# Side-chain replacements in a nanobody designed against a bird Ig-like protein

The starting design is a 122-residue nanobody aimed at an Ig-like domain-containing protein from Neognathae.

Target sequence: PKSLRTLLQGTRGQDTVTQEDGPVTVKQGQPFHTTCKYHSRLFNALLWYQLRKGQAPQLISYQAGSGPRPSGRITTYLNTTSKSSVLKLEEVELLSDTALYLCAVQ

Starting nanobody: EVKLVESGGGLVQPGGSLRLSCAASGFTLRIFRGAWYRQTPGKQRDLVADIFGGDDTHYGDSVKGRFTISRDNTKNTVYLQMNSLKPEDTAVYYCTAVVRPLDNSRSISISWGQGTQVTVSS

Co-folded model of the target and the binder:
Amino acid sequence: PKSLRTLLQGTRGQDTVTQEDGPVTVKQGQPFHTTCKYHSRLFNALLWYQLRKGQAPQLISYQAGSGPRPSGRITTYLNTTSKSSVLKLEEVELLSDTALYLCAVQ
Amino acid sequence: EVKLVESGGGLVQPGGSLRLSCAASGFTLRIFRGAWYRQTPGKQRDLVADIFGGDDTHYGDSVKGRFTISRDNTKNTVYLQMNSLKPEDTAVYYCTAVVRPLDNSRSISISWGQGTQVTVSS
């Protein structure tokens, strides 16, 4: 079956992003979530991207402050105190949702 | 900033072959998506091919079976092998990539190259 994928590992230096690495298998219609943790000295925003086969990268959310931000079937949550964000899909559609989900900070 | 440099374009006869290269200059980085687009004057930029994830590939219908996209992460380079070229493949070819520079601890960068001309004519 198809799987959702996430990207792990910030690089060395002052700003880092850590996500779970490797494929995550989720059944059709079930919820999915993944967490991004960050460290940034001069935090401006946290961004989520979706990279799907055959398509340009799509910006899912841009968040500068804590709280939820819905975008279609996806909701992203930012917590600037814990320096983390959660991307949540409530009902996975395997054909349309199989993608790389990438977290980034500005 | 990550910069992408395309090379390998030129003039070629119908039926010929070219190999385009797209190199990220100087950085140690991880490429999560590489893609080639092409554009003719007065038209929108069209997706030719992309490669992402665990080397999953996608091709535009007009190039399927003739073009092959690949990447070499040790050289930070994305390639487009173009075989059986036709006059309608004449265009400026642009490379784009989604990358994370490992040495600079930067977030994701989405970069484009400056383009390389491919001309197919007798």
């Amino acid at each position: 079956p198809k799987s959702l994928r996430t990207l792990l590992q910030g690089t060395r230096g002052q700003d880092t992003v850590t996500q779970e690495d490797g494929p995550v298998t989720v059944k059709q219609g079930q919820p999915f979530h993944t967490t991004c943790k960050y460290h940034s000295r001069l935090f401006n925003a946290l961004l989520w991207y979706q990279l799907r086969k055959g398509q340009a990268p799509q910006l899912i959310s841009y968040q500068a402050g804590s709280g939820p931000r819905p975008s279609g079937r996806i909701t992203t949550y930012l917590n600037t105190t814990s320096k983390s964000s959660v991307l949540k899909l409530e009902e996975v559609e395997l054909l349309s949702d199989t993608a790389l989900y990438l977290c980034a900070v500005q | 900033e990550v910069k992408l440099v395309e090379s390998g374009g030129g003039l070629v006869q119908p039926g010929g072959s070219l190999r385009l290269s797209c190199a990220a200059s100087g950085f140690t980085l991880r490429i999560f998506r590489g893609a080639w687009y092409r554009q003719t004057p007065g038209k929108q930029r069209d997706l030719v091919a992309d490669i992402f994830g665990g080397d999953d590939t996608h091709y535009g219908d007009s190039v399927k079976g003739r073009f092959t996209i690949s990447r070499d992460n040790t050289k930070n380079t994305v390639y487009l092998q173009m075989n059986s070229l036709k006059p309608e493949d004449t265009a400026v070819y642009y490379c784009t990539a989604v990358v994370r520079p490992l040495d600079n601890s930067r977030s994701i960068s989405i970069s484009w190259g400056q383009g390389t001309q491919v001309t197919v004519s007798s």

Residues are numbered sequentially along each chain, not by an antibody scheme. The structures and binding effects described here may be plausible, but all are computed and none is measured.

The binder's CDR3 lays V98, I108 and I110 across a largely hydrophobic surface formed by target Y49, L51, P57, L102 and A104. Its CDR2 meets the target loop around K53 and G54, while R33 in CDR1 hydrogen-bonds to the backbone of target Q55. Every replacement is in the binder, and each variant is built from and compared with the best design so far.

## 1. L102W

Q: Binder L102, in CDR3, only grazes target T11. Is the L102W variant predicted to bind the target worse?

A: Yes, worse, so leucine stays. The variant cannot be placed reliably on the target. A bulky indole may be hard to accommodate here.

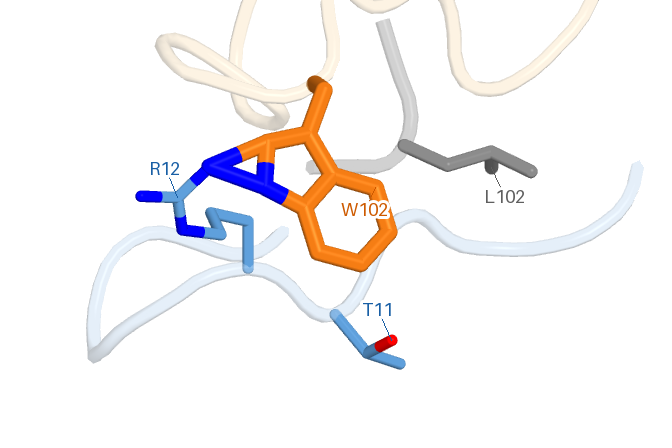
L102W beside target T11 and R12, with the old side chain gray, the new one orange and target residues blue. Throughout, dashed lines are the polar contacts of just the one model drawn; some don't hold up in repeat predictions, and the text doesn't count them.

## 2. F52E and S105F

Q: F52 in CDR2 rests against target R52, K53 and L100, and S105 in CDR3 hydrogen-bonds to the backbone of target D15. Do you think F52E with S105F pushes predicted affinity up or down?

A: Down, and neither is kept. No dependable binding arrangement emerges. Losing either the aromatic ring or the hydroxyl could hurt, but their effects cannot be separated.

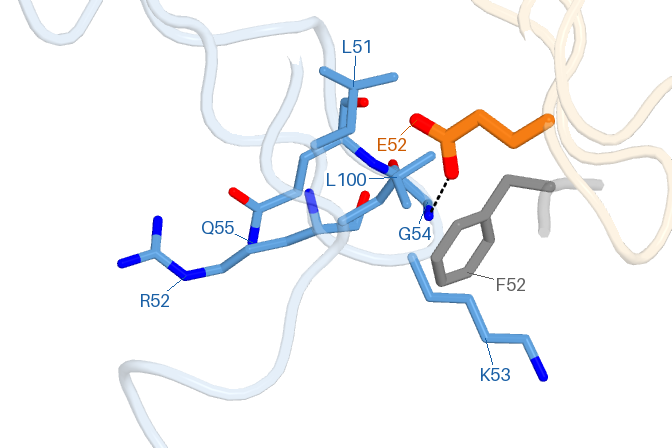
F52E with target L100 and the stretch from L51 to Q55.

## 3. R30Y

Q: R30 in CDR1 lightly brushes target L7, L8 and D21. Is R30Y expected to be affinity-enhancing or affinity-reducing?

A: Expected to be reducing, so arginine stays. The variant's placement is uncertain, but a positive charge plausibly suits the acidic target D21 better than a neutral ring does.

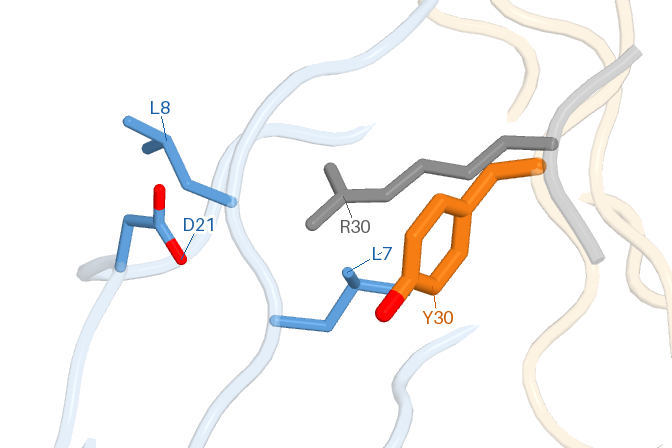
R30Y laid onto the earlier design's pose, near target L7, L8 and D21.

## 4. P101Y

Q: P101 in CDR3 makes no lasting contact with the target. Is P101Y a predicted binding upgrade over the best design so far?

A: No, it's a downgrade and is dropped. The modelled complex is poorly defined. Proline restricts the backbone, so it may help shape CDR3 without touching the target.

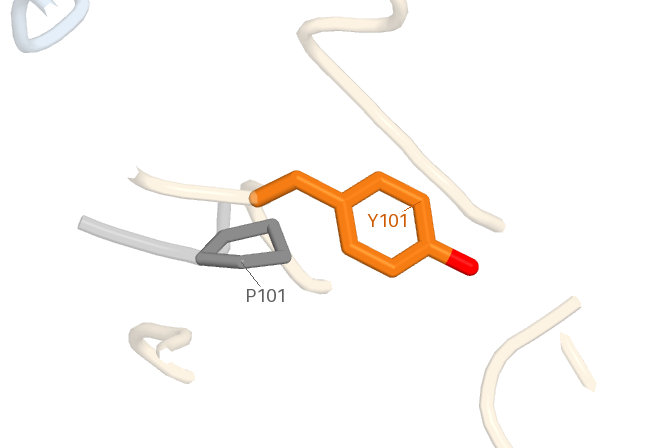
P101Y, with no target residue close enough to draw.

## 5. R33L

Q: R33 in CDR1 donates a hydrogen bond to the backbone of target Q55. Should we expect the R33L variant to bind worse?

A: Yes, worse, and the starting design still leads. No clear binding position is found. Leucine lacks arginine's reach and charged tip, either of which may matter here.

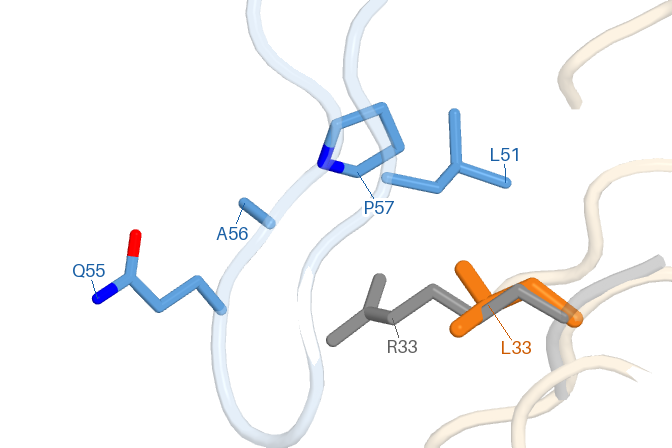
R33L laid onto the earlier design's pose, near target L51, Q55, A56 and P57.

## 6. G53V

Q: G53 in CDR2 scarcely reaches target L100. In your view, does G53V move computed affinity up or down?

A: Up, making this the best design so far. Valine settles against target L7. Glycine has no side chain, so the gain probably comes from adding one that can reach nearby target surface.

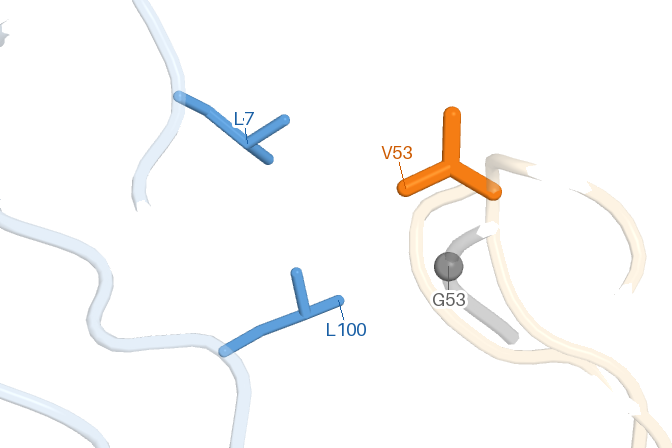
G53V with target L7 and L100.

## 7. R33Q and S107G

Q: R33 in CDR1 now lies against target P57 as well as bonding to the target Q55 backbone. S107 in CDR3 skims target A104 and V105. Is R33Q with S107G expected to enhance or reduce affinity?

A: Expected to reduce it, so both are dropped. Glutamine keeps the hydrogen bond but loses the packing with target P57, and binder V53 loses its contact with target L7. G107 stays as peripheral as serine. The lost packing may explain the decline, though this pair isolates neither replacement.

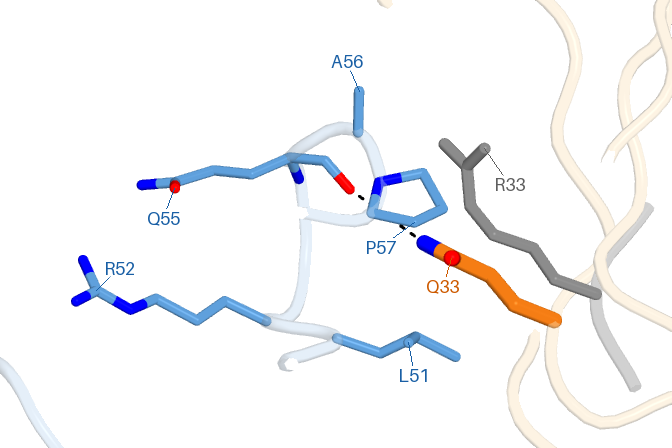
R33Q among target L51, R52, Q55, A56 and P57.

## 8. D50E

Q: D50 in CDR2 accepts a hydrogen bond from the backbone of target G54. Is D50E an upgrade for modelled binding?

A: Yes, it's an upgrade, and it joins G53V. Glutamate keeps the bond and also lies along target K53. Elsewhere, binder V53 gains contact with target L100 and binder R106 with target T16, while binder R33 loses its bond to target Q55. One extra methylene seems to let the same charge fit this target loop more comfortably.

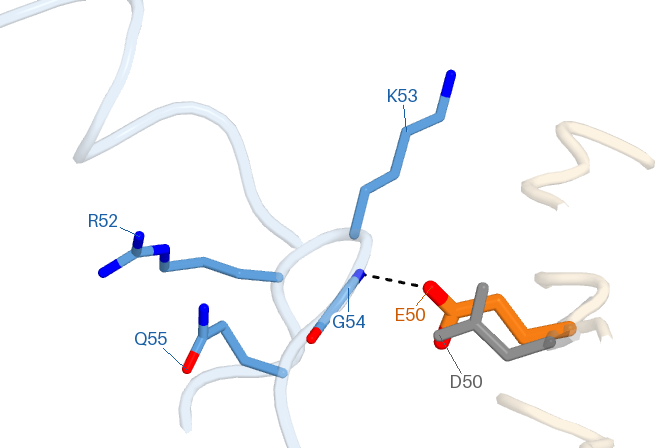
D50E beside target R52, K53, G54 and Q55.

## 9. D103S and R106G

Q: In CDR3, the backbone of D103 hydrogen-bonds to target Q14. R106 contacts target D15, T16 and V105, with a salt bridge to D15 and a backbone-to-backbone hydrogen bond to V105. Is the variant with D103S and R106G predicted to bind worse?

A: No, better, and both are carried forward. S103 only brushes target Q14 and the salt bridge is gone, but G106 now pairs its backbone with those of target D15 and V105. Glycine's flexibility may permit this pairing, although neither replacement can be credited alone.

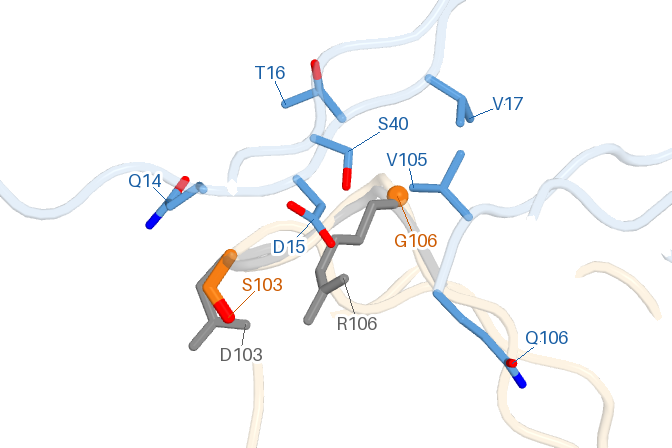
R106G and D103S with target residues including Q14, D15, T16 and V105.

## 10. V53Y

Q: V53 in CDR2 sits against target L100. Would you say V53Y pushes predicted affinity up or down?

A: Neither direction, it seems, so valine stays. Tyrosine hydrogen-bonds to target D21, and binder S105 regains its bond to the target D15 backbone. These polar contacts may roughly offset the lost hydrophobic one.

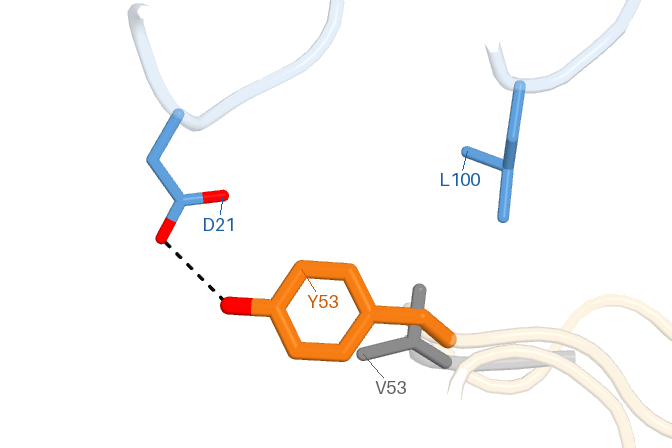
V53Y with target D21 and L100.

## 11. R100Y

Q: R100 in CDR3 hydrogen-bonds to target Q19 and the backbone of target C103. Is R100Y expected to be affinity-enhancing or affinity-reducing?

A: Expected to be strongly reducing, and it is discarded. The binder no longer has a trustworthy placement. Tyrosine's hydroxyl probably cannot stand in for arginine's spread of hydrogen-bond donors.

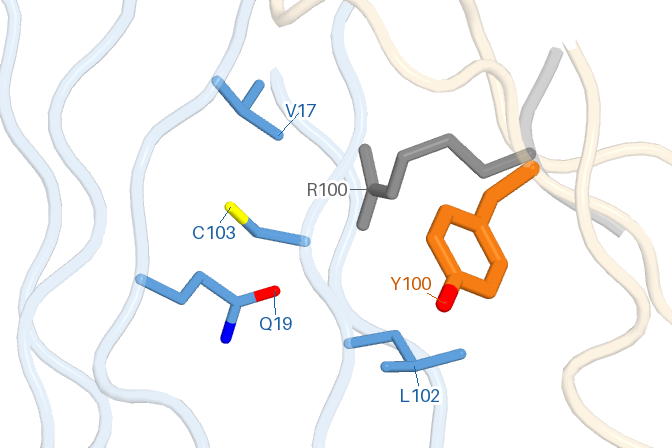
R100Y laid onto the earlier design's pose, near target V17, Q19, L102 and C103.

## 12. D56Y

Q: D56 in CDR2 lies against target K53 and forms a salt bridge with it. Is D56Y a predicted binding upgrade over the best design so far?

A: No, it's a large downgrade, so aspartate stays. Tyrosine finds no stable contact, and the binder shifts on the target. The charge pair likely helps hold CDR2 in position.

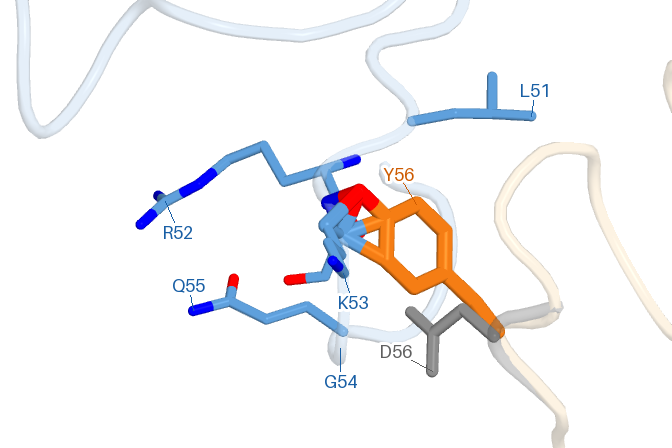
D56Y near target L51 through Q55, with the old binder laid onto the new pose.

## 13. T57W

Q: T57 in CDR2 now makes only glancing contact with target K53. Is the T57W variant computed to bind the target worse?

A: No, better, and it becomes the best design so far. Tryptophan touches target K53 just as lightly, so the contacts do not explain the gain.

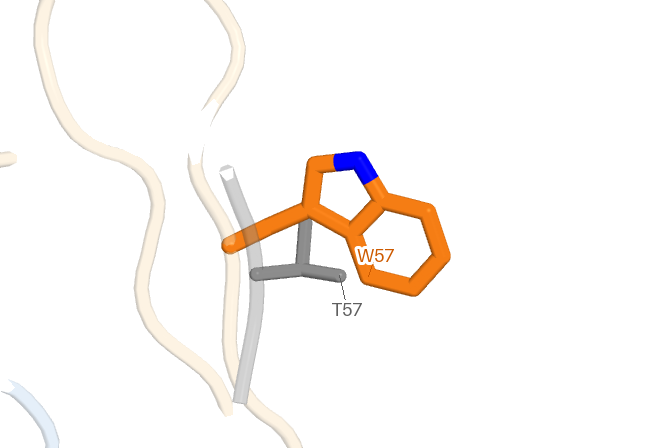
T57W, with no target residue near enough to be shown.

## 14. R100D

Q: R100 in CDR3 still bonds to target Q19 and the target C103 backbone. What is your opinion: does R100D send predicted affinity up or down?

A: Far down, so arginine is retained. The complex cannot be modelled with any certainty. Aspartate is shorter, oppositely charged and normally unable to donate side-chain hydrogen bonds, so it probably cannot keep these links.

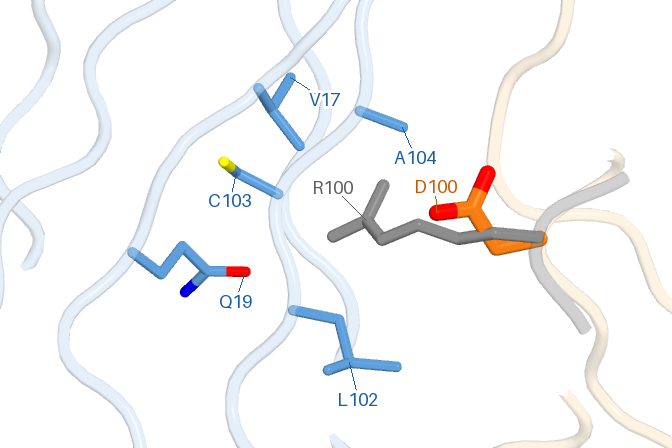
R100D laid onto the earlier design's pose, near target V17, Q19, L102, C103 and A104.

## 15. R33Q

Q: R33 in CDR1 leans on target P57. Is R33Q, on its own, expected to enhance or reduce affinity?

A: Expected to reduce it sharply, and it is not kept. Glutamine merely skims target L51, Q55 and P57, and binder R30 loses a salt bridge it has by now formed with target D21. Arginine's length may both supply packing and help seat the rest of CDR1.

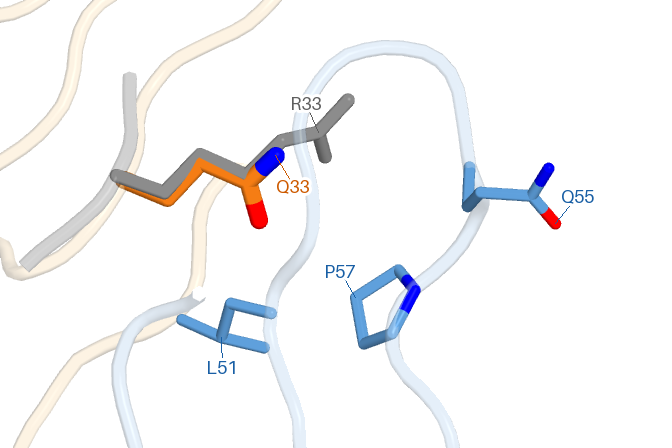
R33Q with target L51, Q55 and P57.

## 16. R30Y and F32Y

Q: In CDR1, R30 forms that salt bridge with target D21, and F32 rests on target L102. Is R30Y with F32Y an upgrade for predicted binding?

A: No, it's a downgrade, and both are dropped. Y32 contacts target L100 as well as L102, but Y30 has no consistent partner, and binder R100 loses its bond to target Q19. The missing salt bridge is a plausible cause, since R30Y alone also fares worse. The separate effect of F32Y is unknown.

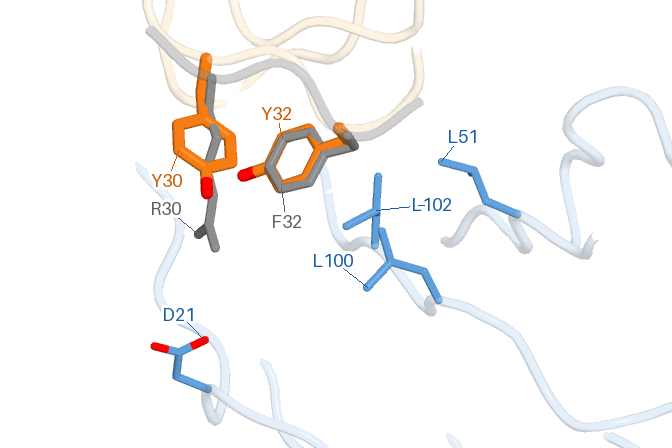
F32Y and R30Y with target D21, L51, L100 and L102.

## 17. F52W

Q: F52 in CDR2 nestles among target L51, K53 and L100. Is the F52W variant predicted to bind worse?

A: Yes, far worse, so phenylalanine stays. Tryptophan keeps those neighbours and adds target R52, but binder R33 loses its packing with target P57, as does binder V53 with target L100. The larger ring seems to make room for itself at the expense of the surrounding interface.

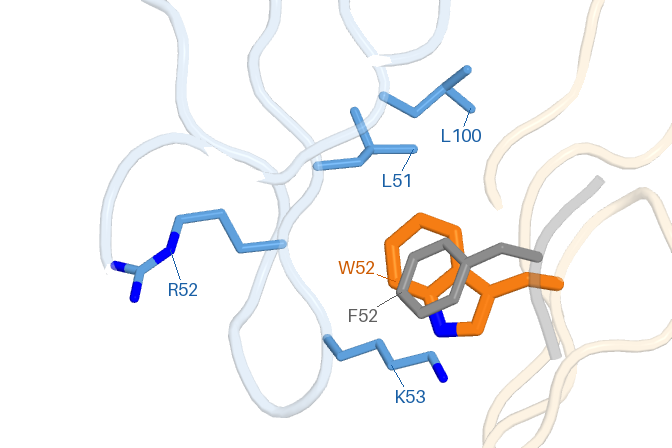
F52W among target L51, R52, K53 and L100.

## 18. I108Y

Q: I108 in CDR3 fits against target strand residues Y49, L102 and A104. Do you think I108Y pushes modelled affinity up or down?

A: Steeply down, so isoleucine stays. No reliable bound arrangement is found. Tyrosine may be too long, and too polar at its tip, for this hydrophobic patch.

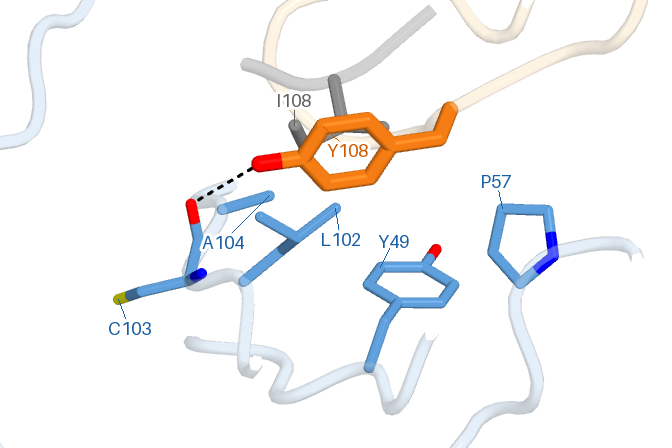
I108Y with target Y49, P57, L102, C103 and A104.

## The final design

The best design overall is variant 13, which carries D50E, G53V, T57W, D103S and R106G. It is predicted to bind far better than the start, and its interface is modelled with confidence.

Final nanobody: EVKLVESGGGLVQPGGSLRLSCAASGFTLRIFRGAWYRQTPGKQRDLVAEIFVGDDWHYGDSVKGRFTISRDNTKNTVYLQMNSLKPEDTAVYYCTAVVRPLSNSGSISISWGQGTQVTVSS

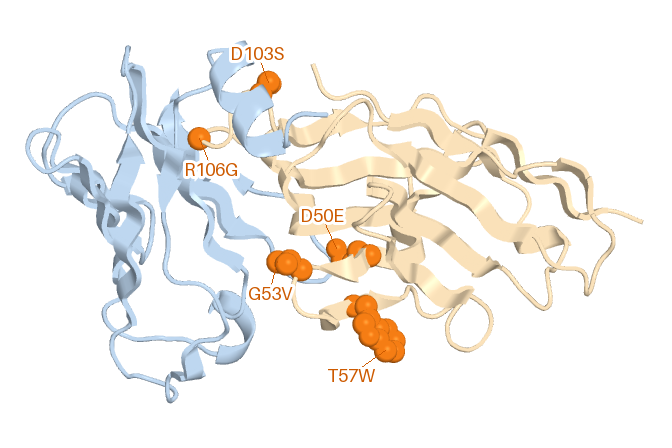
The whole final complex, with the target pale blue, the binder pale orange and the side chains that differ from the start as orange spheres.

## What this target wants from a binder

The predictions favor closely fitted hydrophobic side chains over the target's strands and neighbouring P57. Binder V98, I108 and I110 cover target Y49, L51, P57, L102 and A104, while binder F32, F52 and V53 extend the cover around target L100 and L102. At binder position 53, valine does better than glycine, and tyrosine does about as well as valine.

Around that patch, they favor matched charges and hydrogen bonds. Acidic binder residues E50 and D56 engage the target loop at K53 and G54. Arginine is preferred at binder position 30 for target D21, at 33 for target P57, and at 100 for target Q19 and the C103 backbone. Binder S103 and G106 are favored together, with the glycine bonding to the target backbone. Tryptophan at binder position 57 is also favored, for no evident reason.

The predictions argue against replacing those arginines, D56 or P101 in the binder, and against larger rings at binder positions 52, 102 and 108. Added bulk can gain a local contact while costing others, so each replacement is best judged by the whole interface.